Changes to a minibinder against an HxlR-family transcriptional regulator

The target was an HxlR-family transcriptional regulator from Paraburkholderia.

Target sequence: MTCEVDEVFFADCAARSFFDQVANKWSVMILTLLTRKPTRFNEIKRRLEGVTHKALTQALRRLERNGLIARAVLNTSPVAVEYSITELGRTLQVPFGAVYAWSIEHLDEIDQAQKVYDQHAP

Starting binder: SEEDFEDLLFDEYEKEGREYIRREMPGLSEDDIDDLLHVFFVIMLEQSGGISLEEFMELLKEFVRAQ

In silico complex, binder last:
């Protein structure tokens, strides 16, 4: 199901539903991390400082449901799962990575804007 | 919503499940418990908000015994 371009932000638009599921910091970080290599759940959790078990599990489910990552069961002791980025996921990681690069490039300007705002906020 | 309700139950079920695994498999690191509990949630449980804590713990016990 597709949406007309001028309707993309309506609540019942499929593209908006997709953004609601994956346009968040954990999904961005997961895709970035997985571009390097397939990675076990516990390593993903350790690398994403501050993520809860719940938030990470939910983010991984949404990414998998949308075809952006895949899981594989590892015959380790105890059993574990490993996640890998799909080709579709790599295509999404490109624009996500560009947003991250933009933030790093403009961090000083962003920090200054925040300071100005906070000085005027009650 | 149904998703918000399941989110609240997830924390309780994770806490109880983690405590059980610690007791039953005391040699596991917290990282290993993270992996094991994640497998249970995403592979074995498949189900959402209709399962009671008692039912959750019974399934977890069976899963842990099979490990």
């Amino acid at each position: 199901m597709t949406c007309e371009v001028d309707e993309v932000f309506f609540a019942d638009c499929a593209a908006r539903s997709f953004f609601d599921q994956v346009a968040n910091k954990w999904s961005v970080m997961i895709l970035t991390l997985l571009t390097r290599k397939p990675t076990r759940f516990n390593e993903i959790k350790r690398r994403l400082e501050g993520v809860t078990h719940k938030a990470l599990t939910q983010a991984l489910r949404r990414l998998e449901r949308n075809g952006l990552i895949a899981r594989a069961v590892l015959n380790t002791s105890p059993v574990a799962v490993e996640y890998s980025i799909t080709e579709l996921g790599r295509t999404l990681q490109v624009p996500f990575g560009a947003v991250y690069a933009w933030s790093i490039e403009h961090l000083d300007e962003i920090d200054q804007a925040q300071k100005v705002y906070d000085q005027h906020a009650p | 919503s149904e998703e918000d309700f399941e989110d609240l139950l997830f924390d309780e079920y994770e806490k109880e499940g983690r405590e059980y695994i610690r007791r039953e498999m005391p040699g596991l690191s917290e990282d290993d418990i993270d992996d094991l509990l994640h497998v249970f949630f995403v592979i074995m449980l498949e189900q959402s908000g209709g399962i009671s804590l008692e039912e959750f713990m019974e399934l977890l016990k069976e899963f842990v015994r099979a490990q």

All structures and binding effects described here were predicted by computer, not measured.

The first candidate was L28Q+D35Y. The binder's L28 rested on the target's P78, while D35 formed a salt bridge with target R40, hydrogen-bonded to N42 and touched A80. With these swaps introduced, predicted binding weakened sharply. No reliable bound arrangement emerged, but tyrosine could not have kept the salt bridge and may have been too bulky.

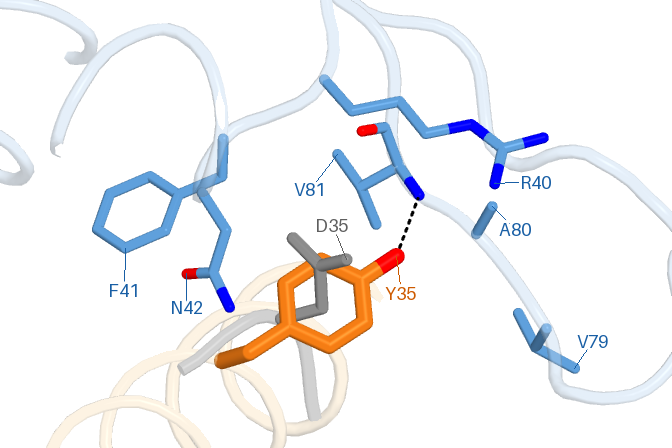
D35Y near target R40, N42 and A80, with the old side chain gray, the new one orange and target residues blue. The close-ups each come from a single predicted structure, whose polar contacts are dashed; the text goes by what most predictions agree on, which may be fewer bonds.

E14Q+V42A changed a glutamate lying against target H53 and a valine against target R71. Our calculations indicated that the pair strongly disfavored complex formation. Q14 added a hydrogen bond to H53, but A42 kept only its backbone bond to R71, and binder I43 also left that arginine. Alanine was perhaps too small to cover the arginine's long stem.

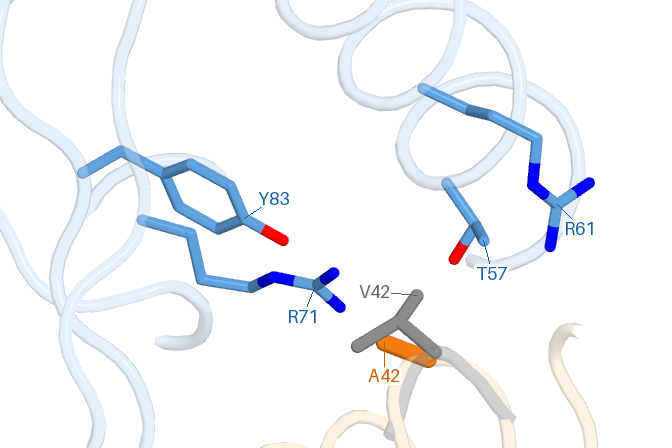
V42A with target T57, R61, R71 and Y83.

In E3H+V39L, the original E3 only grazed target R62, whereas V39 sat on target V79 and A80. The binder's modelled hold was weaker in this variant. H3 remained peripheral, and L39 traded A80 for V73 and V81. Binder residues 41 to 43 lost contacts with target R61 and R71, suggesting that the longer leucine nudged their helix, the binder's second, out of place.

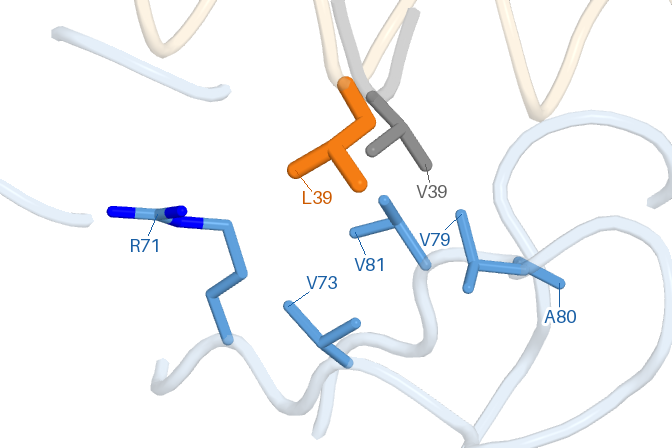
V39L among target V73, V79, A80 and V81.

D35T+I43L replaced the aspartate bridging to target R40 and the isoleucine against target R71. The prediction flagged it as much looser than the best design so far. T35 kept a hydrogen bond to N42 but lost the salt bridge, and L43 shifted to V73. A small polar group was probably a poor substitute for a carboxylate beside R40.

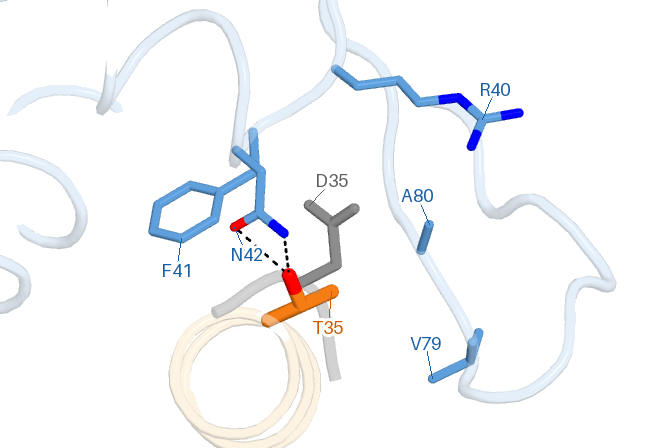
D35T beside target R40, N42 and A80.

D34S+D35N altered neighboring binder aspartates: D34 lay on the target's F41 and paired with its K45, and D35 paired with R40. Once these swaps went in, expected binding fell steeply. S34 scarcely reached the target, and N35 hydrogen-bonded to the backbone of target V79, with no salt bridge left at either position. Since asparagine nearly matches aspartate in shape, the result pointed toward charge, though the swaps could not be separated.

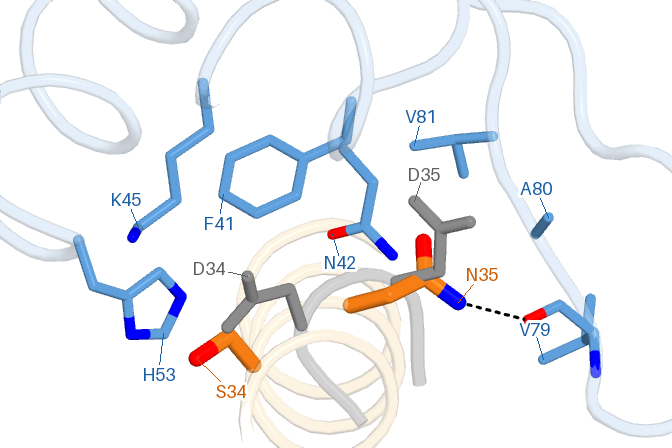
D34S and D35N with target F41, N42, K45 and V79.

L36V+V42T involved the leucine on target P78 and the valine on target R71. The calculations found it roughly neutral toward complex formation. V36 still met the proline, and T42 both lay against R71 and hydrogen-bonded to it. Threonine has much the same shape as valine, which may explain the tolerance.

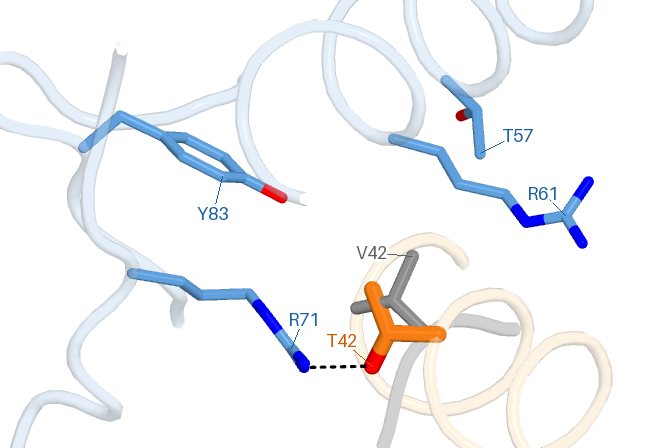
V42T near target R61 and R71.

Next came F10Y+V42L. The binder's F10 lay across target H53, K54 and T57, and V42 against R71. The predicted grip was stronger in this variant, which became the best design so far and the parent of the following candidates. Y10 hydrogen-bonded to H53 and T57, L42 spanned target R61 and R71, and binder D7 gained a salt bridge with K54. The hydroxyl plausibly satisfied polar neighbors while leucine covered more of the arginine stems, but neither swap was tested alone.

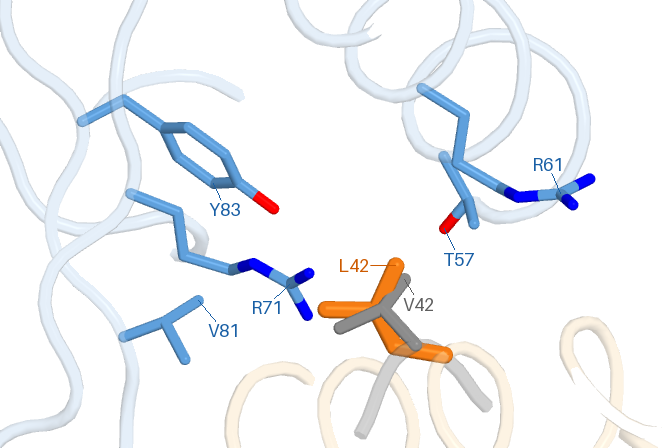
V42L with target R61, R71 and V81.

D7E+L45Y changed the aspartate now paired with target K54 and a leucine resting on target R61. It came out as probably indistinguishable from the best design so far and was not kept. E7 lost the salt bridge, Y45 stayed on R61, and binder E6 picked up a salt bridge to that arginine. The gains and losses may have cancelled.

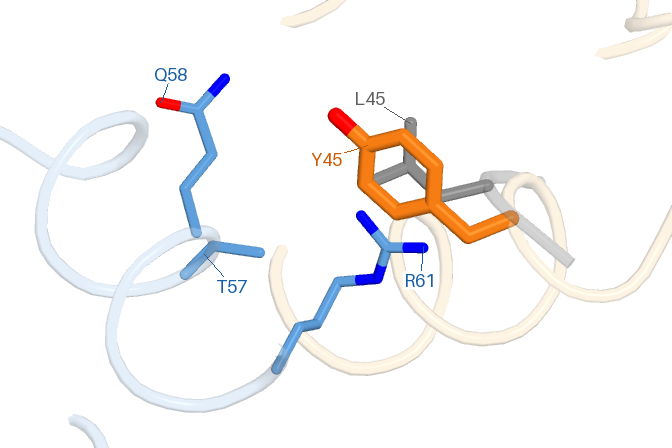
L45Y beside target T57, Q58 and R61.

L28M+D34L replaced the leucine on target P78 and the aspartate that paired with target K45 and touched F41 and H53. With these substitutions, computed binding dropped substantially. M28 kept the proline contact. L34 fitted against the target's F41, N42 and K45 without a salt bridge, and binder Y10 lost its hydrogen bonds. Nonpolar contact apparently could not replace the charge pairing.

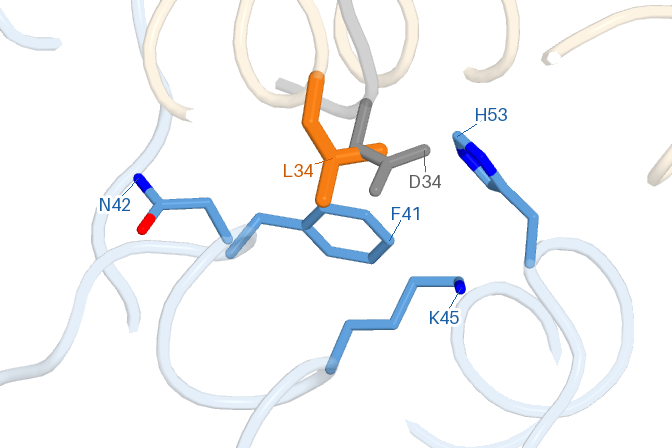
D34L among target F41, N42, K45 and H53.

D35W+L45W put tryptophans in place of the aspartate at target R40 and N42 and the leucine on R61. Our calculations indicated that this heavily disfavored the complex, and they gave no dependable binding geometry. As with the earlier tyrosine, a large uncharged ring at position 35 was a likely obstacle.

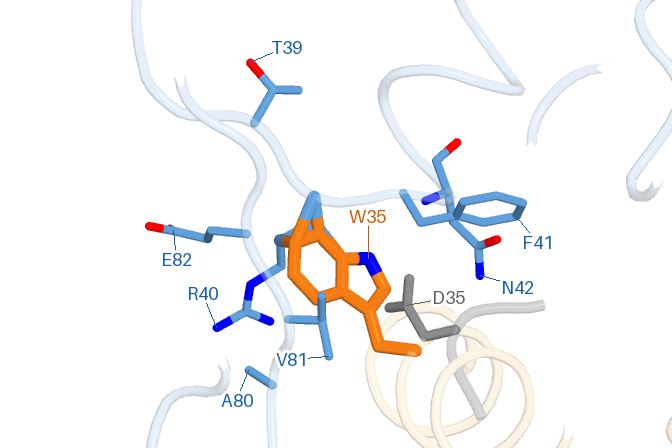
D35W near target R40, N42 and A80.

D34A+H38F changed the partner of target K45 and a histidine that nestled against the target's F41, T57 and Y83, hydrogen-bonding to the latter two. The modelled hold was far weaker in this variant, with no trustworthy placement on the target. Alanine has no charge and phenylalanine cannot make histidine's side-chain hydrogen bonds, so either could have been responsible.

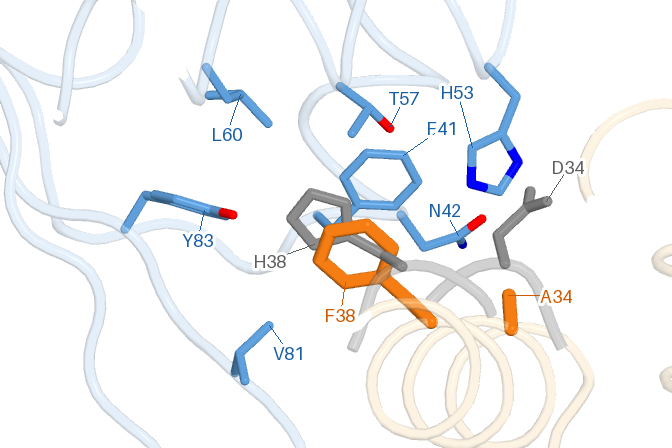
D34A and H38F with target F41, H53, T57 and Y83.

In D7Q+L36S, the outgoing aspartate paired with target K54 and the leucine lay on P78. The prediction marked it as looser than the best design so far. Q7 hardly reached the lysine, S36 still touched the proline, and several binder contacts with target H53 lapsed. Losing the D7 salt bridge had been tolerable alongside L45Y, so lost charge at the interface's edge or serine's meager nonpolar surface may have contributed.

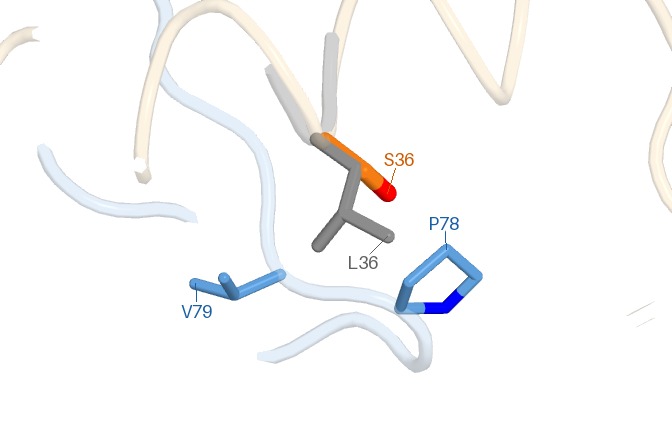
L36S beside target P78 and V79.

L37V+L45F changed a leucine just brushing target H53 and the one on target R61. When these were introduced, predicted binding weakened. Yet V37 settled against H53 and F45 remained on R61, so the contacts did not explain the decline.

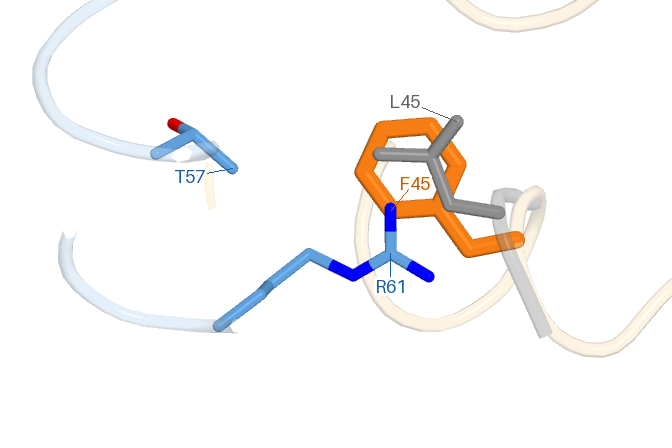
L45F with target T57 and R61.

D32Q+D34E replaced an aspartate at the fringe of target N42 and P78 and lengthened the one paired with K45. The calculations indicated that the pair disfavored complex formation. Q32 leaned on P78, and E34 preserved the salt bridge but lost the target's F41 and H53. Position 34 therefore seemed to need aspartate's short reach as well as its charge.

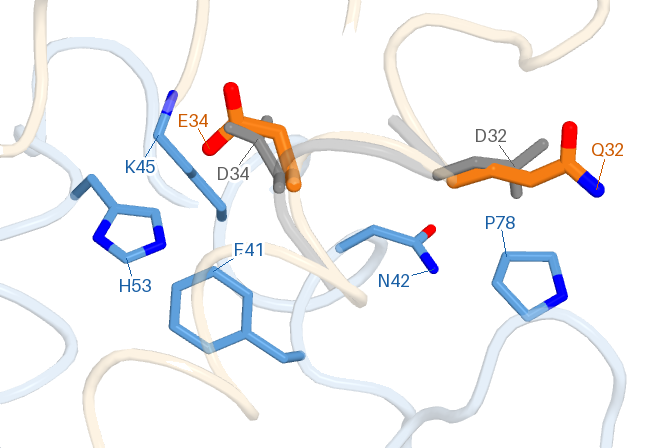
D32Q and D34E with target F41, K45, H53 and P78.

D31Y+L36W changed an aspartate that contacted target N42 and paired with target R46, along with the leucine on P78. The expected hold was weaker in this variant. Y31 kept the N42 contacts but could only lie against R46, and W36 stayed on the proline. The added bulk probably did not repay the lost salt bridge.

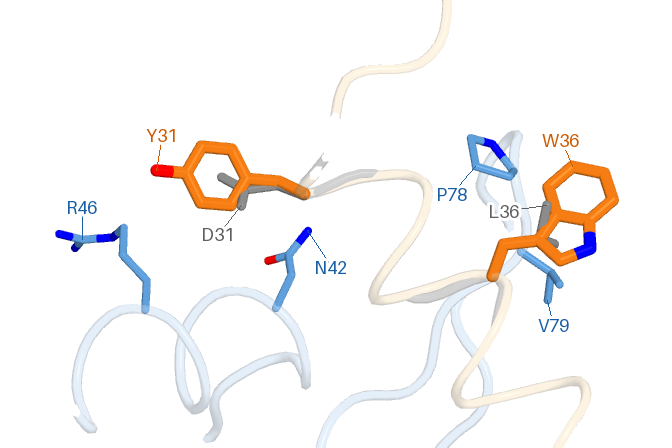
D31Y and L36W with target N42, R46, P78 and V79.

Y10H+L28N replaced the tyrosine hydrogen-bonded to target H53 and T57 and the leucine on P78. It was flagged as probably looser than the best design so far. H10 touched only K54, N28 all but left the proline, and binder R18 came close to the like-charged target K45. Histidine was likely too short to reach the tyrosine's partners, and asparagine a poor match for proline's nonpolar ring.

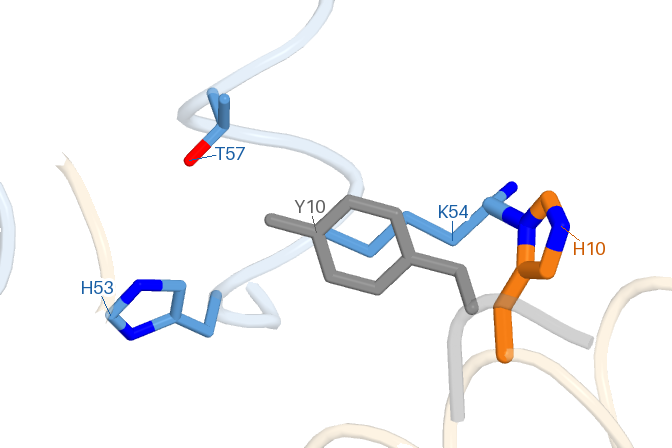
Y10H beside target H53, K54 and T57.

E14D+D32N shortened the glutamate against target H53 and neutralized the aspartate on the edge of N42 and P78. With these swaps, computed binding declined. N32 met the proline, but D14 pulled back from H53, and binder Y10 and D34 lost their hydrogen bonds to that histidine. The longer E14 may have helped hold this cluster together.

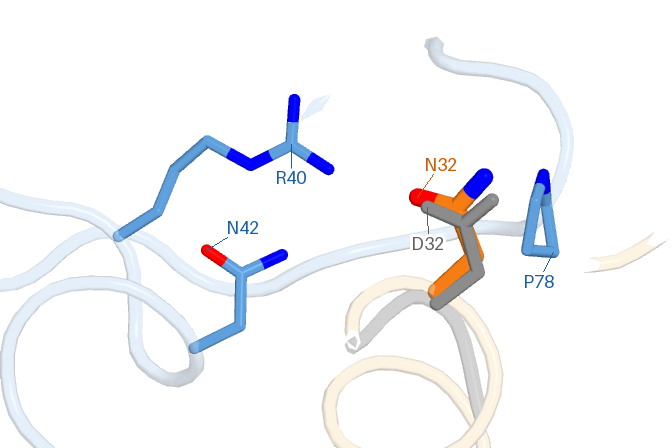
D32N near target R40, N42 and P78.

L45Y+F63Y changed the leucine on target R61 and a phenylalanine in the binder's third helix that only skimmed target V79. Our calculations indicated that the pair favored complex formation, and it was kept. Y45 lay on R61, while Y63 settled on V79 and hydrogen-bonded to its backbone, a bond binder Q67 had made before. Anchoring that target loop from within the helix was a plausible gain, but F63Y was never tried alone and L45Y had appeared only with D7E, so the credit belonged to the pair.

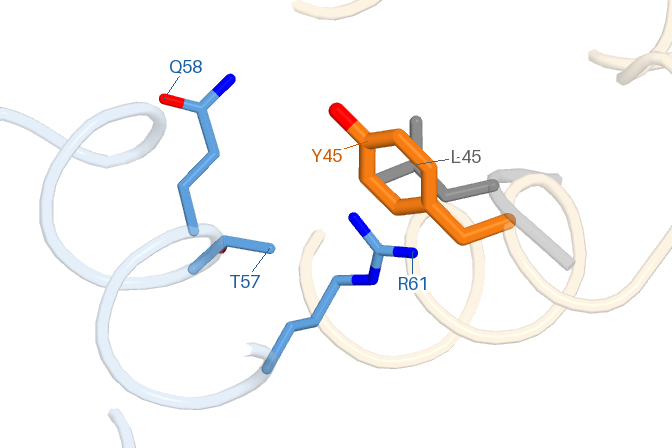
L45Y with target T57, Q58 and R61.

The best design overall thus carried F10Y+V42L+L45Y+F63Y. It was predicted to bind far better than the starting binder, with a confidently modelled interface.

Final binder: SEEDFEDLLYDEYEKEGREYIRREMPGLSEDDIDDLLHVFFLIMYEQSGGISLEEFMELLKEYVRAQ

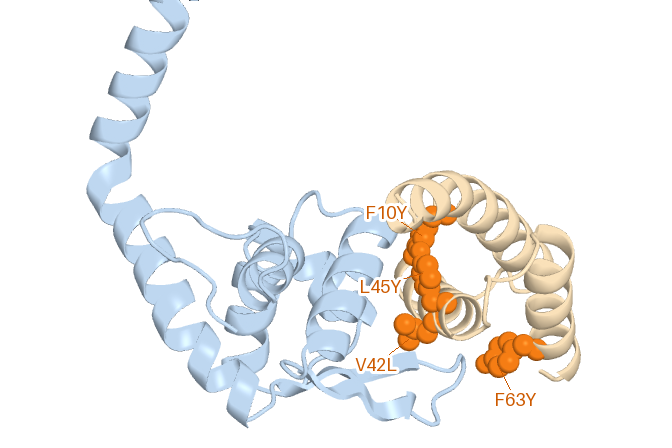
The final complex, with the target pale blue, the binder pale orange and the side chains that differ from the start shown as orange spheres.

For this target, the predictions favored an acidic second helix, with binder D31, D34 and D35 facing target R46, K45 and R40, respectively. Every candidate that changed one of them lost ground, even one with glutamate at 34. Beside them, the favored design kept H38 against the target's F41, T57 and Y83, a compact V39 on V79 and A80, and leucines at 28 and 36 on P78.

Around that core, the predictions favored side chains that combine surface contact with a well-placed hydroxyl: binder Y10 at target H53 and T57, with E14 alongside, and Y63 at the V79 backbone. Binder L42 and Y45 supplied cover for target R61 and R71. Because swaps always came in pairs, these individual preferences remained inferences. The modelling argued against removing the central negative charges, putting bulky rings at binder position 35, and shortening the side chains at 10, 14 and 42.